# Fitting a minibinder to a Deinococcus SCP2 domain

An isoleucine near the start of a helix offers a binder both a greasy side chain and a backbone free to hydrogen bond. It belongs to the target, an SCP2 sterol-binding domain-containing protein from Deinococcus.

Target sequence: MSPYRDAAHLQAILERVFRRGYAGDEAGLILRQRLAVAFVISDPDLHARVDGRDGQTVQVTFGPEAASLPADLTFRMAGDAAHPFWLGELNPMTAMTQGRLRIGGSLIRAIALSPTLPHLQRAYREEYAASPGRETVR

Starting minibinder, 89 residues: GEEEESEEESERAYVKELREIKKQIEELKEVIEKAGKPKYEELIMILRILLNYIDELLKNAGDNPPDENAIKILRQALKEVPEEYKEQQ

Structure prediction before any mutation:
């Protein structure tokens, strides 16, 4: 059973996570490196794109608009991997060796983003708890 | 059996290779740290992340033997490190 009700549920969560997670100093790495980062999730299908290429502001897009734009890094995973990944329960390196996470682009640059994960993961835990799937409500 | 012995030899070879990769990363990190340039701080952080991952793999090797995929990923990461840093040794 998917941790997400549908793509709209996942998108709503990630939109709030990215808004919080790339605010302030945490956005600096994406902006300093002028990166466009895509998250391509399956089951449910969702394309998300975080764009810091202008070096000043992070812009977030979803769906076909996001899919039509280039990305420097792409993180591909199914929803049942995305959930533990964003919770902080699935180590990205382990996910890669298990084939649950596939990275397009430079592996070194993807690893360089690791320091931003804890802040994003805290936001995700809070936002998911506020809008859970059916199986995870307590 | 012959299959069991061959699997055990592969697992030991992967553990040995992990230790070799760890040593390479530690040596590179030491060279870069001695250079002391702020522009290398991101690379030092990346190398530390790789070392932590290798340590986790080695810690769990009894229950979760490392495999070829872990080696490939670590080798790819090292391959992406710019050659000028590797030559400073």

The binder's second and third helices lie across this isoleucine, Ile108, and the neighboring target surface around Met93 and Thr97. Every mutation is made in the binder, and each mutant is built from and compared with the incumbent, the best design so far. All structures and effects on binding are computed, and none has been tested experimentally.

## Around the target's Ile108 and Ile111

What happens to binding if we go with E80K?

Prediction: It gets much weaker. The binder's Glu80, on the third helix, hydrogen bonds to the target's Ser106 and the backbone of Leu107 and Ile108. With lysine, the model finds no reliable placement for the binder. Backbone NH groups at the start of a helix suit a negatively charged acceptor, which probably explains why a positive donor fits poorly.

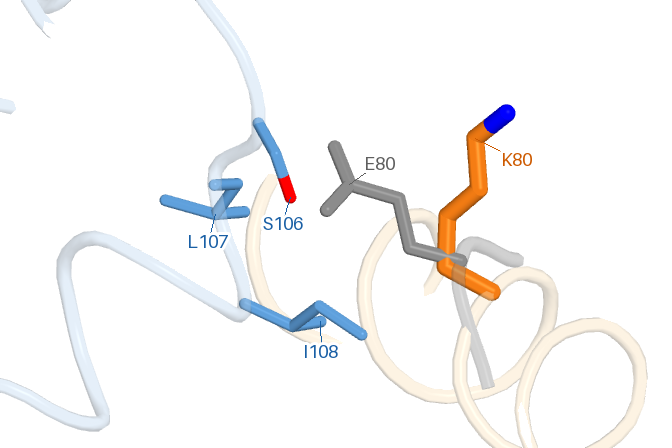
E80K beside the target's Ser106, Leu107 and Ile108, with the old side chain in gray, the new one in orange and target residues in blue. Only one of the repeated predictions is pictured each time, with dashes for its possible hydrogen bonds; the text counts only contacts that most of the models share.

Does binding survive I49H intact?

Prediction: No, it weakens sharply. On the binder's second helix, Ile49 rests against the target's Ile111. Histidine keeps that contact and reaches the target's Met93, but the binder shifts, gaining some contacts and losing others, including hydrogen bonds to the target's Gln33 and Thr97. A polar ring seems ill suited to this greasy spot.

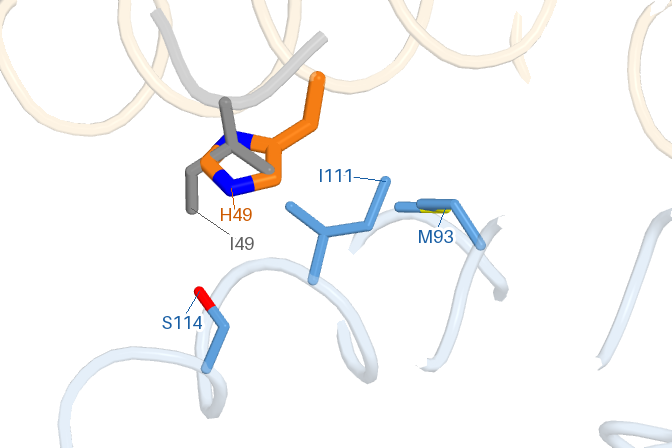
I49H with the target's Met93, Ile111 and Ser114.

True or false: I49A with I73F would cost the binder some of its binding.

Prediction: True, much of it is lost. The binder's Ile49 meets the target's Ile111, while Ile73, on the third helix, lies against the target's Met96 and Thr97. The mutant has no convincing bound arrangement. Alanine may leave a gap and phenylalanine may crowd its neighbors, but their effects cannot be separated.

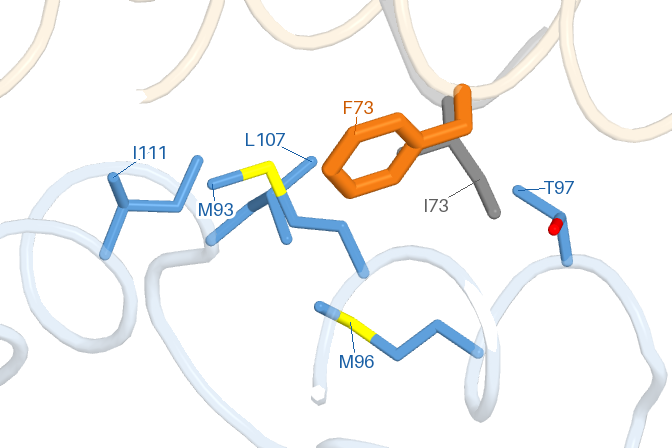
I73F with the target's Met93, Met96, Thr97, Leu107 and Ile111.

Is I46L harmful or helpful?

Prediction: Very harmful, apparently. Ile46, on the binder's second helix, nestles among the target's Ile108, Ile111 and Ala112, and with leucine the binder no longer docks reliably. These side chains share size and greasiness but branch at different carbons, so the position appears sensitive to shape.

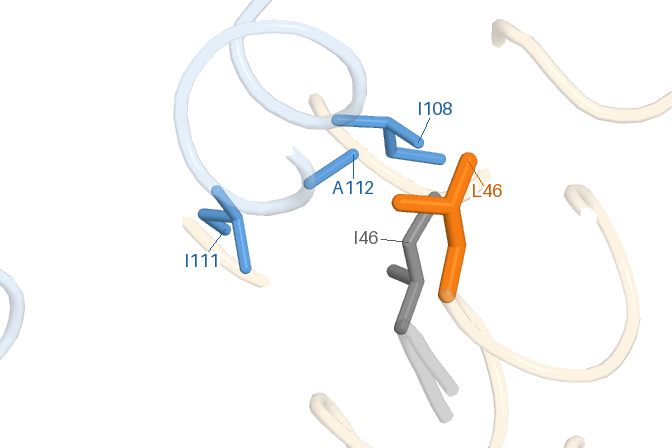
I46L among the target's Ile108, Ile111 and Ala112.

Does the mutant with M45W and E80Y represent an improvement in binding?

Prediction: No, a large regression. The binder's Met45 lies along the target's Ala112 and Pro115, and Glu80 bonds to the start of that same target helix. With bulky rings at both positions, no dependable complex emerges. Losing the carboxylate could be enough, so tryptophan's own effect is unknown.

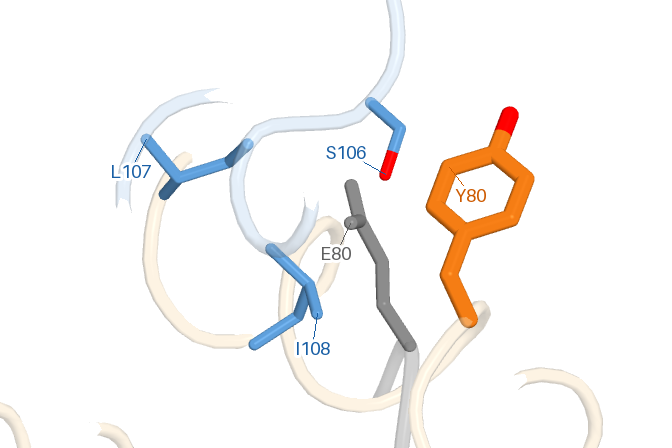
E80Y beside the target's Ser106, Leu107 and Ile108.

What happens to binding with A70V and E80V together?

Prediction: It falls steeply. The binder's Ala70 only grazes the target's Thr97, whereas Glu80 makes hydrogen bonds that a valine side chain cannot. The mutant's placement is uncertain. Position 80 is the likelier cause, though added bulk at 70 may contribute.

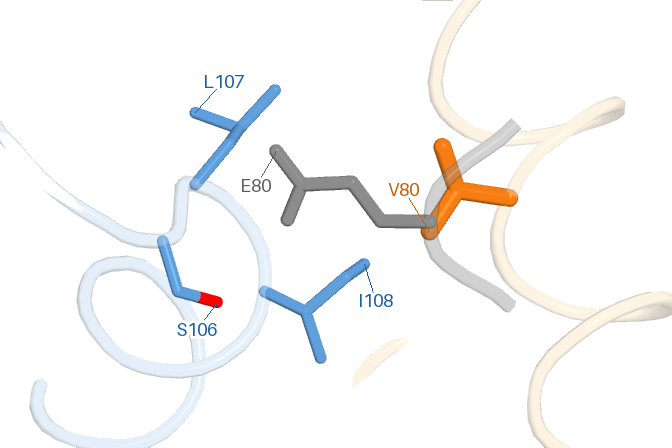
E80V with the target's Ser106, Leu107 and Ile108.

## The rim and the center of the site

Does binding survive N69R and E87R intact?

Prediction: Yes, and it improves. On the binder's third helix, Asn69 touches the target's Thr97 and bonds to its backbone. The longer arginine extends along the target's Thr97, Gln98 and Gly99, bonding to the Gln98 backbone. The binder's Tyr53, Ala70 and Glu84 also gain contact with the target's Thr94, Thr97 and Ile108, respectively. Arg87 finds no lasting partner, which suggests Arg69 matters more, but neither is tested alone. Both mutations pass into the new incumbent.

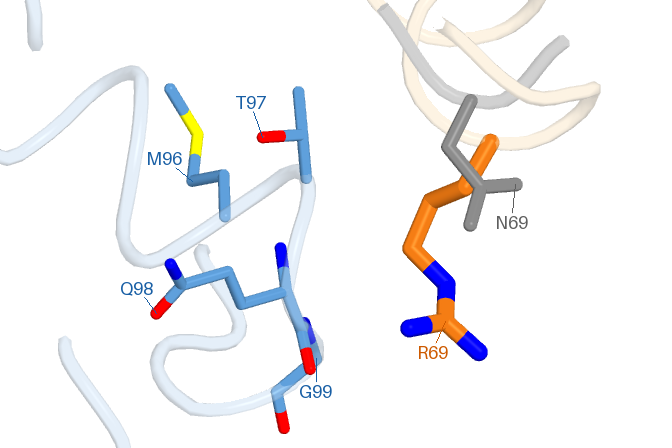
N69R with the target's Met96, Thr97, Gln98 and Gly99.

True or false: E42I with V81W would cost some binding.

Prediction: False; binding stays about the same. The binder's Glu42 hydrogen bonds to the target's Gln33 and touches Ala112. Isoleucine keeps Ala112 and trades the bond for contact with the target's Leu29. At binder position 81, tryptophan merely brushes the target's Ile108, as valine does. Gains and losses here and elsewhere may cancel, and neither mutation is kept.

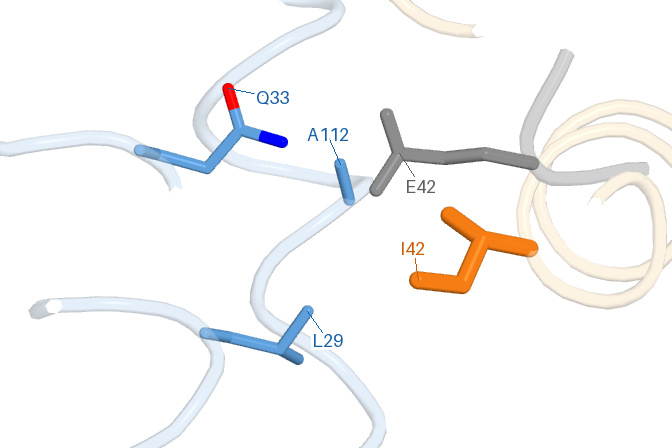
E42I with the target's Leu29, Gln33 and Ala112.

Is L74Y with E80I harmful or helpful?

Prediction: Severely harmful, it seems. The binder's Leu74 has only a glancing contact with the target's Met93, while Glu80 is hydrogen bonded around the target's Ser106. The model cannot settle this mutant on the target. Isoleucine's inability to replace those bonds is a plausible cause, with tyrosine's share unresolved.

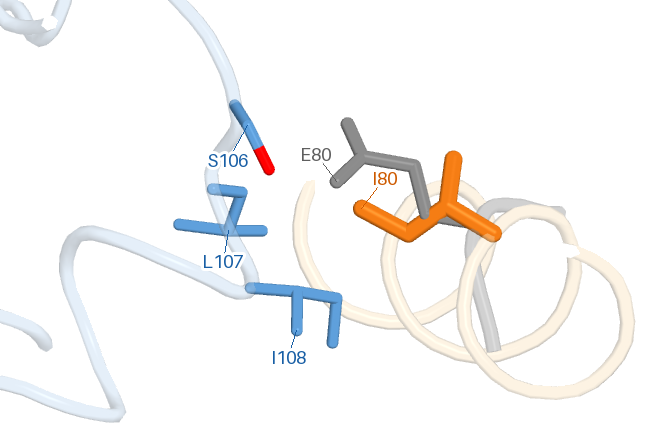
E80I beside the target's Ser106, Leu107 and Ile108.

Does combining I46W and A77R improve binding?

Prediction: No, it is a major step back. The binder's Ile46 fits against the target's Ile108, Ile111 and Ala112, and its small Ala77 skims the target's Leu107 and Ile108. The mutant yields no trustworthy complex, perhaps because such large replacements lack room between the helices.

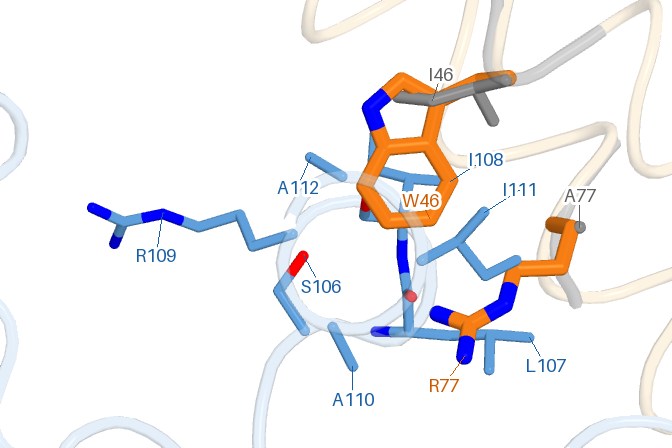
The mutant with I46W and A77R overlaid on the incumbent's bound position, with target residues Ser106 through Ala112.

What happens to binding if we choose E42D and R69F?

Prediction: It gets far weaker. At binder position 42, the shorter aspartate gives up the target's Gln33 and Ala112 for a salt bridge with its Arg32. Phenylalanine at 69 keeps the target's Thr97 but loses Gly99 and the backbone bond to Gln98. The binder's Ile46 also parts from the target's Ile111. The salt bridge apparently cannot offset these combined losses.

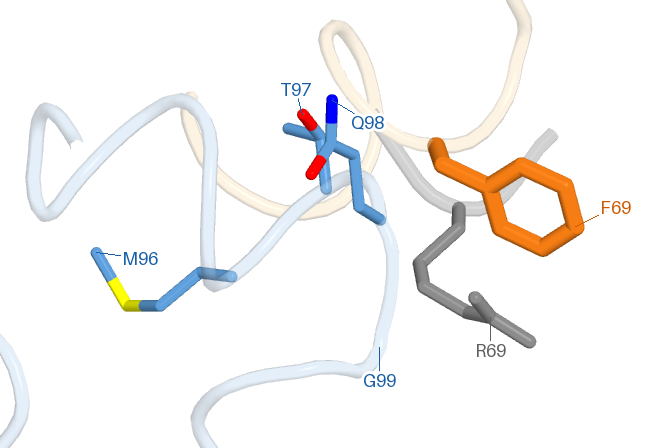
R69F with the target's Met96, Thr97, Gln98 and Gly99.

## Between the target's Leu107 and Thr97

Does binding come through I49A and Q76V intact?

Prediction: No, it weakens greatly. Valine at binder position 76 preserves glutamine's contact with the target's Leu107, but alanine at 49 no longer reaches the target's Ile111. Hydrogen bonds to the target's Gln33 and Thr97 disappear too. A gap at 49 is a reasonable suspect, although the pairing leaves this unproven.

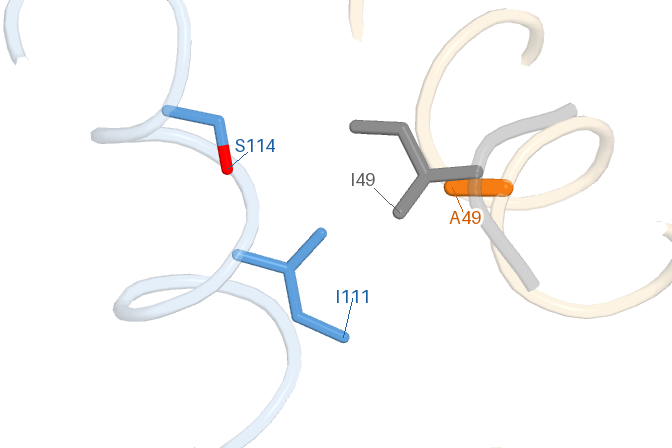
I49A with the target's Ile111 and Ser114.

True or false: L74F with Q76G would weaken the binder's hold.

Prediction: True, binding is lost, though less drastically. The binder's Phe74 settles against the target's Met93, which leucine hardly reaches, while Gly76 gives up the target's Leu107. Among other changes, the binder's Met45 leaves the target's Ala112. Glycine also tends to destabilize helices, which may help outweigh the added packing.

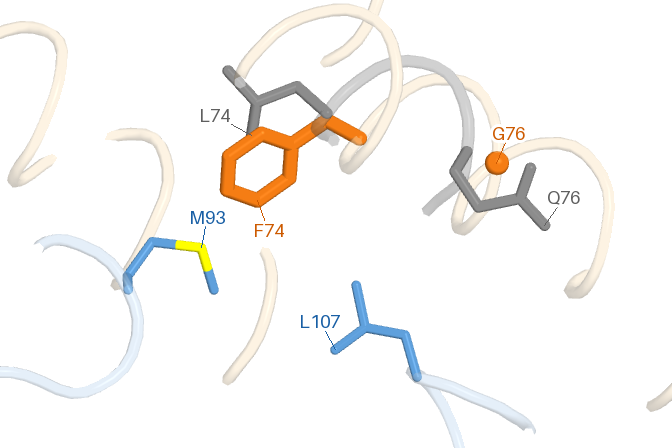
L74F and Q76G with the target's Met93 and Leu107.

Is E80Q harmful or helpful?

Prediction: Strongly harmful, apparently. Glutamine still touches the target's Ile108 and bonds to its backbone, but loses glutamate's hold on Ser106 and Leu107. Because the two side chains are nearly the same size, this points to the carboxylate itself: its negative charge and paired acceptor oxygens probably cap the target helix better than a neutral amide can.

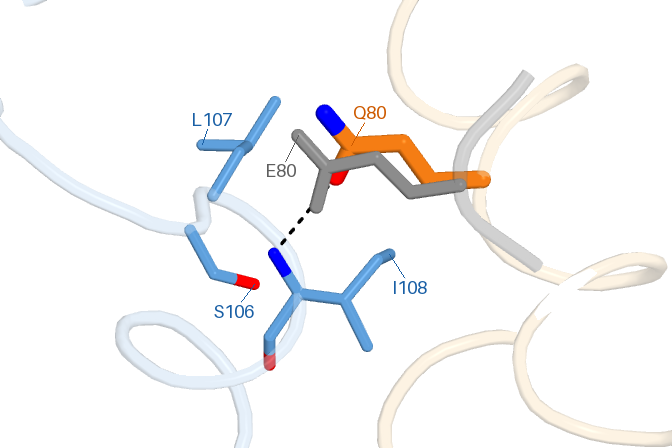
E80Q beside the target's Ser106, Leu107 and Ile108.

Does the A77V mutant represent an improvement in binding?

Prediction: No, a substantial regression. Valine presses against the target's Leu107 and Ile108, which the binder's Ala77 only skims, and the binder's Tyr53 loses touch with the target's Thr94. These contacts do not explain so large a drop. Tight space, or valine's weaker preference for helices, may be responsible.

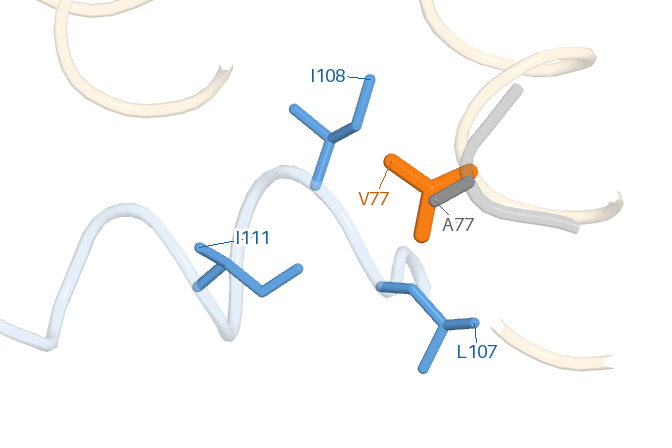
A77V with the target's Leu107, Ile108 and Ile111.

What happens to binding if we go with Y53L?

Prediction: It improves. Tyr53, on the binder's second helix, touches the target's Met93, Thr94 and Thr97 and hydrogen bonds to Thr97. Leucine keeps only the packing against Thr97, but the binder's Ile49 now reaches the target's Met93, and its Val81 meets the target's Ile108. The smaller side chain may let the helices seat better, even though the binder's Arg69 ends up near the target's similarly charged Arg102. Tyrosine's hydrogen bond appears dispensable, so its loss in earlier mutants need not explain their decline. Y53L joins the incumbent.

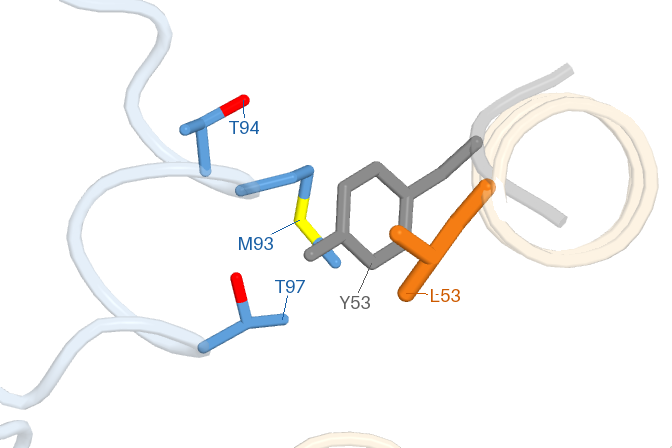
Y53L with the target's Met93, Thr94 and Thr97.

## The target's Ser106 and the adjoining surface

Does binding survive D67E and E80S intact?

Prediction: No, it drops heavily. Asp67, in a binder loop, scarcely meets the target's Thr97, whereas Glu80 spans the target's Ser106 to Ile108. No clear docking is found for the mutant. Serine can hydrogen bond but is short and uncharged, making it the more probable cause.

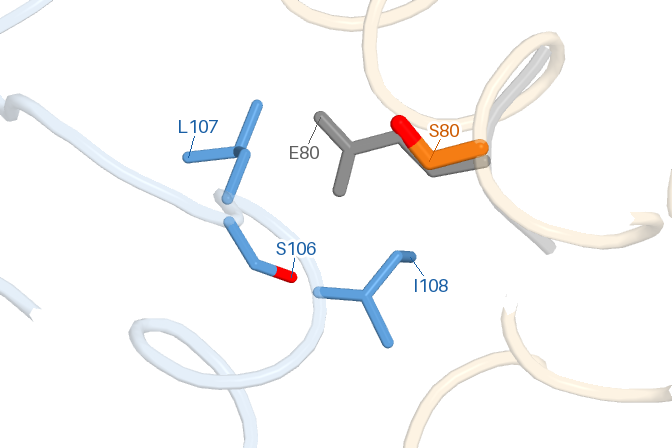
E80S beside the target's Ser106, Leu107 and Ile108.

True or false: I49S with E80Q would cost the binder some binding.

Prediction: True, and a great deal. The incumbent's Ile49 lies against the target's Met93 and Ile111, a greasy surface that small, polar serine is unlikely to cover. The mutant cannot be placed with confidence. Since E80Q is very damaging alone in an earlier incumbent, serine's contribution is uncertain.

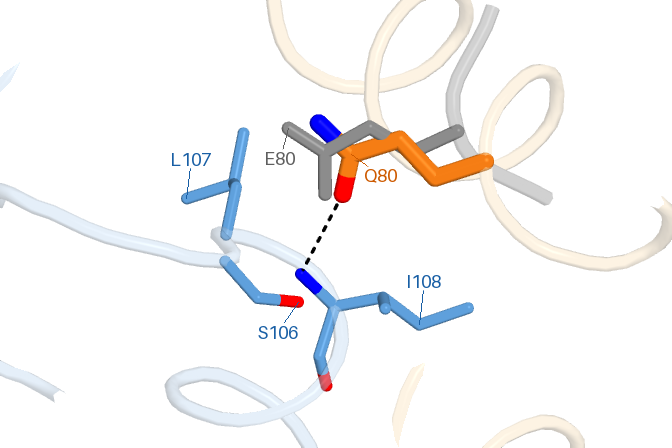
E80Q, from the mutant also carrying I49S, with the target's Ser106, Leu107 and Ile108.

Is I73V with E80Q harmful or helpful?

Prediction: Very harmful, by all appearances. Valine trims the binder side chain that meets the target's Met96 and Thr97, and glutamine removes the charge facing the target's Ser106. The model gives no reliable complex. E80Q could account for this, so little can be concluded about I73V.

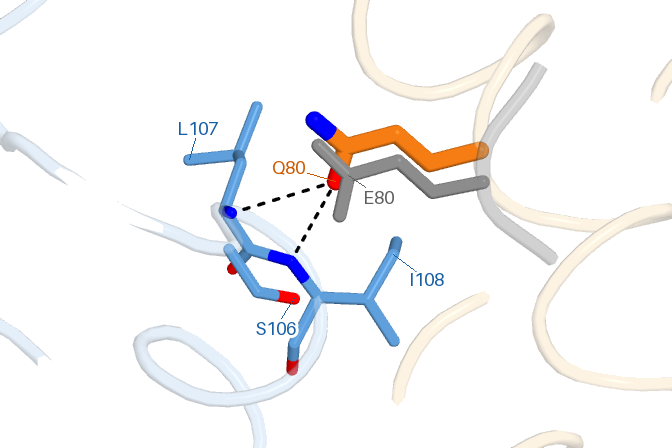
E80Q, from the mutant also carrying I73V, with the target's Ser106, Leu107 and Ile108.

## The whole interface

The best design overall carries Y53L, N69R and E87R. It is predicted to bind far better than the starting design, and its interface is modeled with confidence.

Final sequence: GEEEESEEESERAYVKELREIKKQIEELKEVIEKAGKPKYEELIMILRILLNLIDELLKNAGDNPPDERAIKILRQALKEVPEEYKRQQ

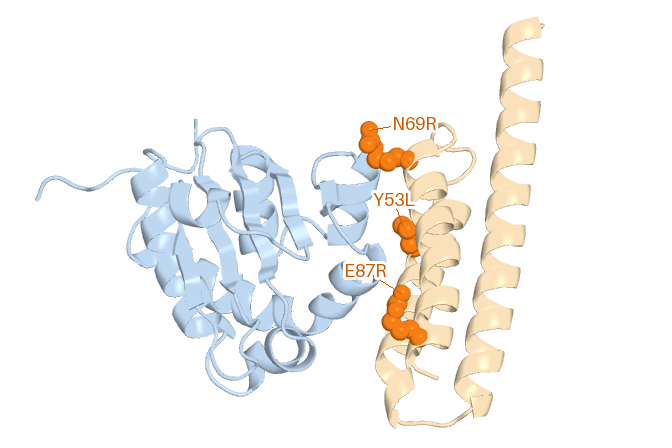
The final complex, with the target in pale blue, the binder in pale orange and the side chains changed by Y53L, N69R and E87R as orange spheres.

The predictions most consistently favor glutamate at binder position 80, bonded to the target's Ser106 and the backbone of Leu107 and Ile108. Every mutant that replaces it fares far worse, including those with lysine or glutamine as the only change.

Beside it, they favor a closely fitted hydrophobic center: the binder's Ile46 against the target's Ile108, Ile111 and Ala112, its Ile49 against the target's Met93 and Ile111, and a small alanine at 77. The binder's Met45, Ile73 and Gln76 extend the packing, though none is varied alone.

Near the target's Thr97, the predictions prefer leucine to tyrosine at binder position 53. They also favor a long, hydrogen-bonding arginine at 69, introduced together with Arg87, even though these sit near the target's Arg102 and Arg109, respectively. Binder positions 42 and 81 appear more tolerant, accepting isoleucine and tryptophan as a pair.

What the predictions advise against is removing the carboxylate at 80, altering the branching at 46, putting histidine or probably a small residue at 49, and enlarging position 77. On this target, modeled binding seems to depend more on shape and charge in particular places than on simply adding contacts.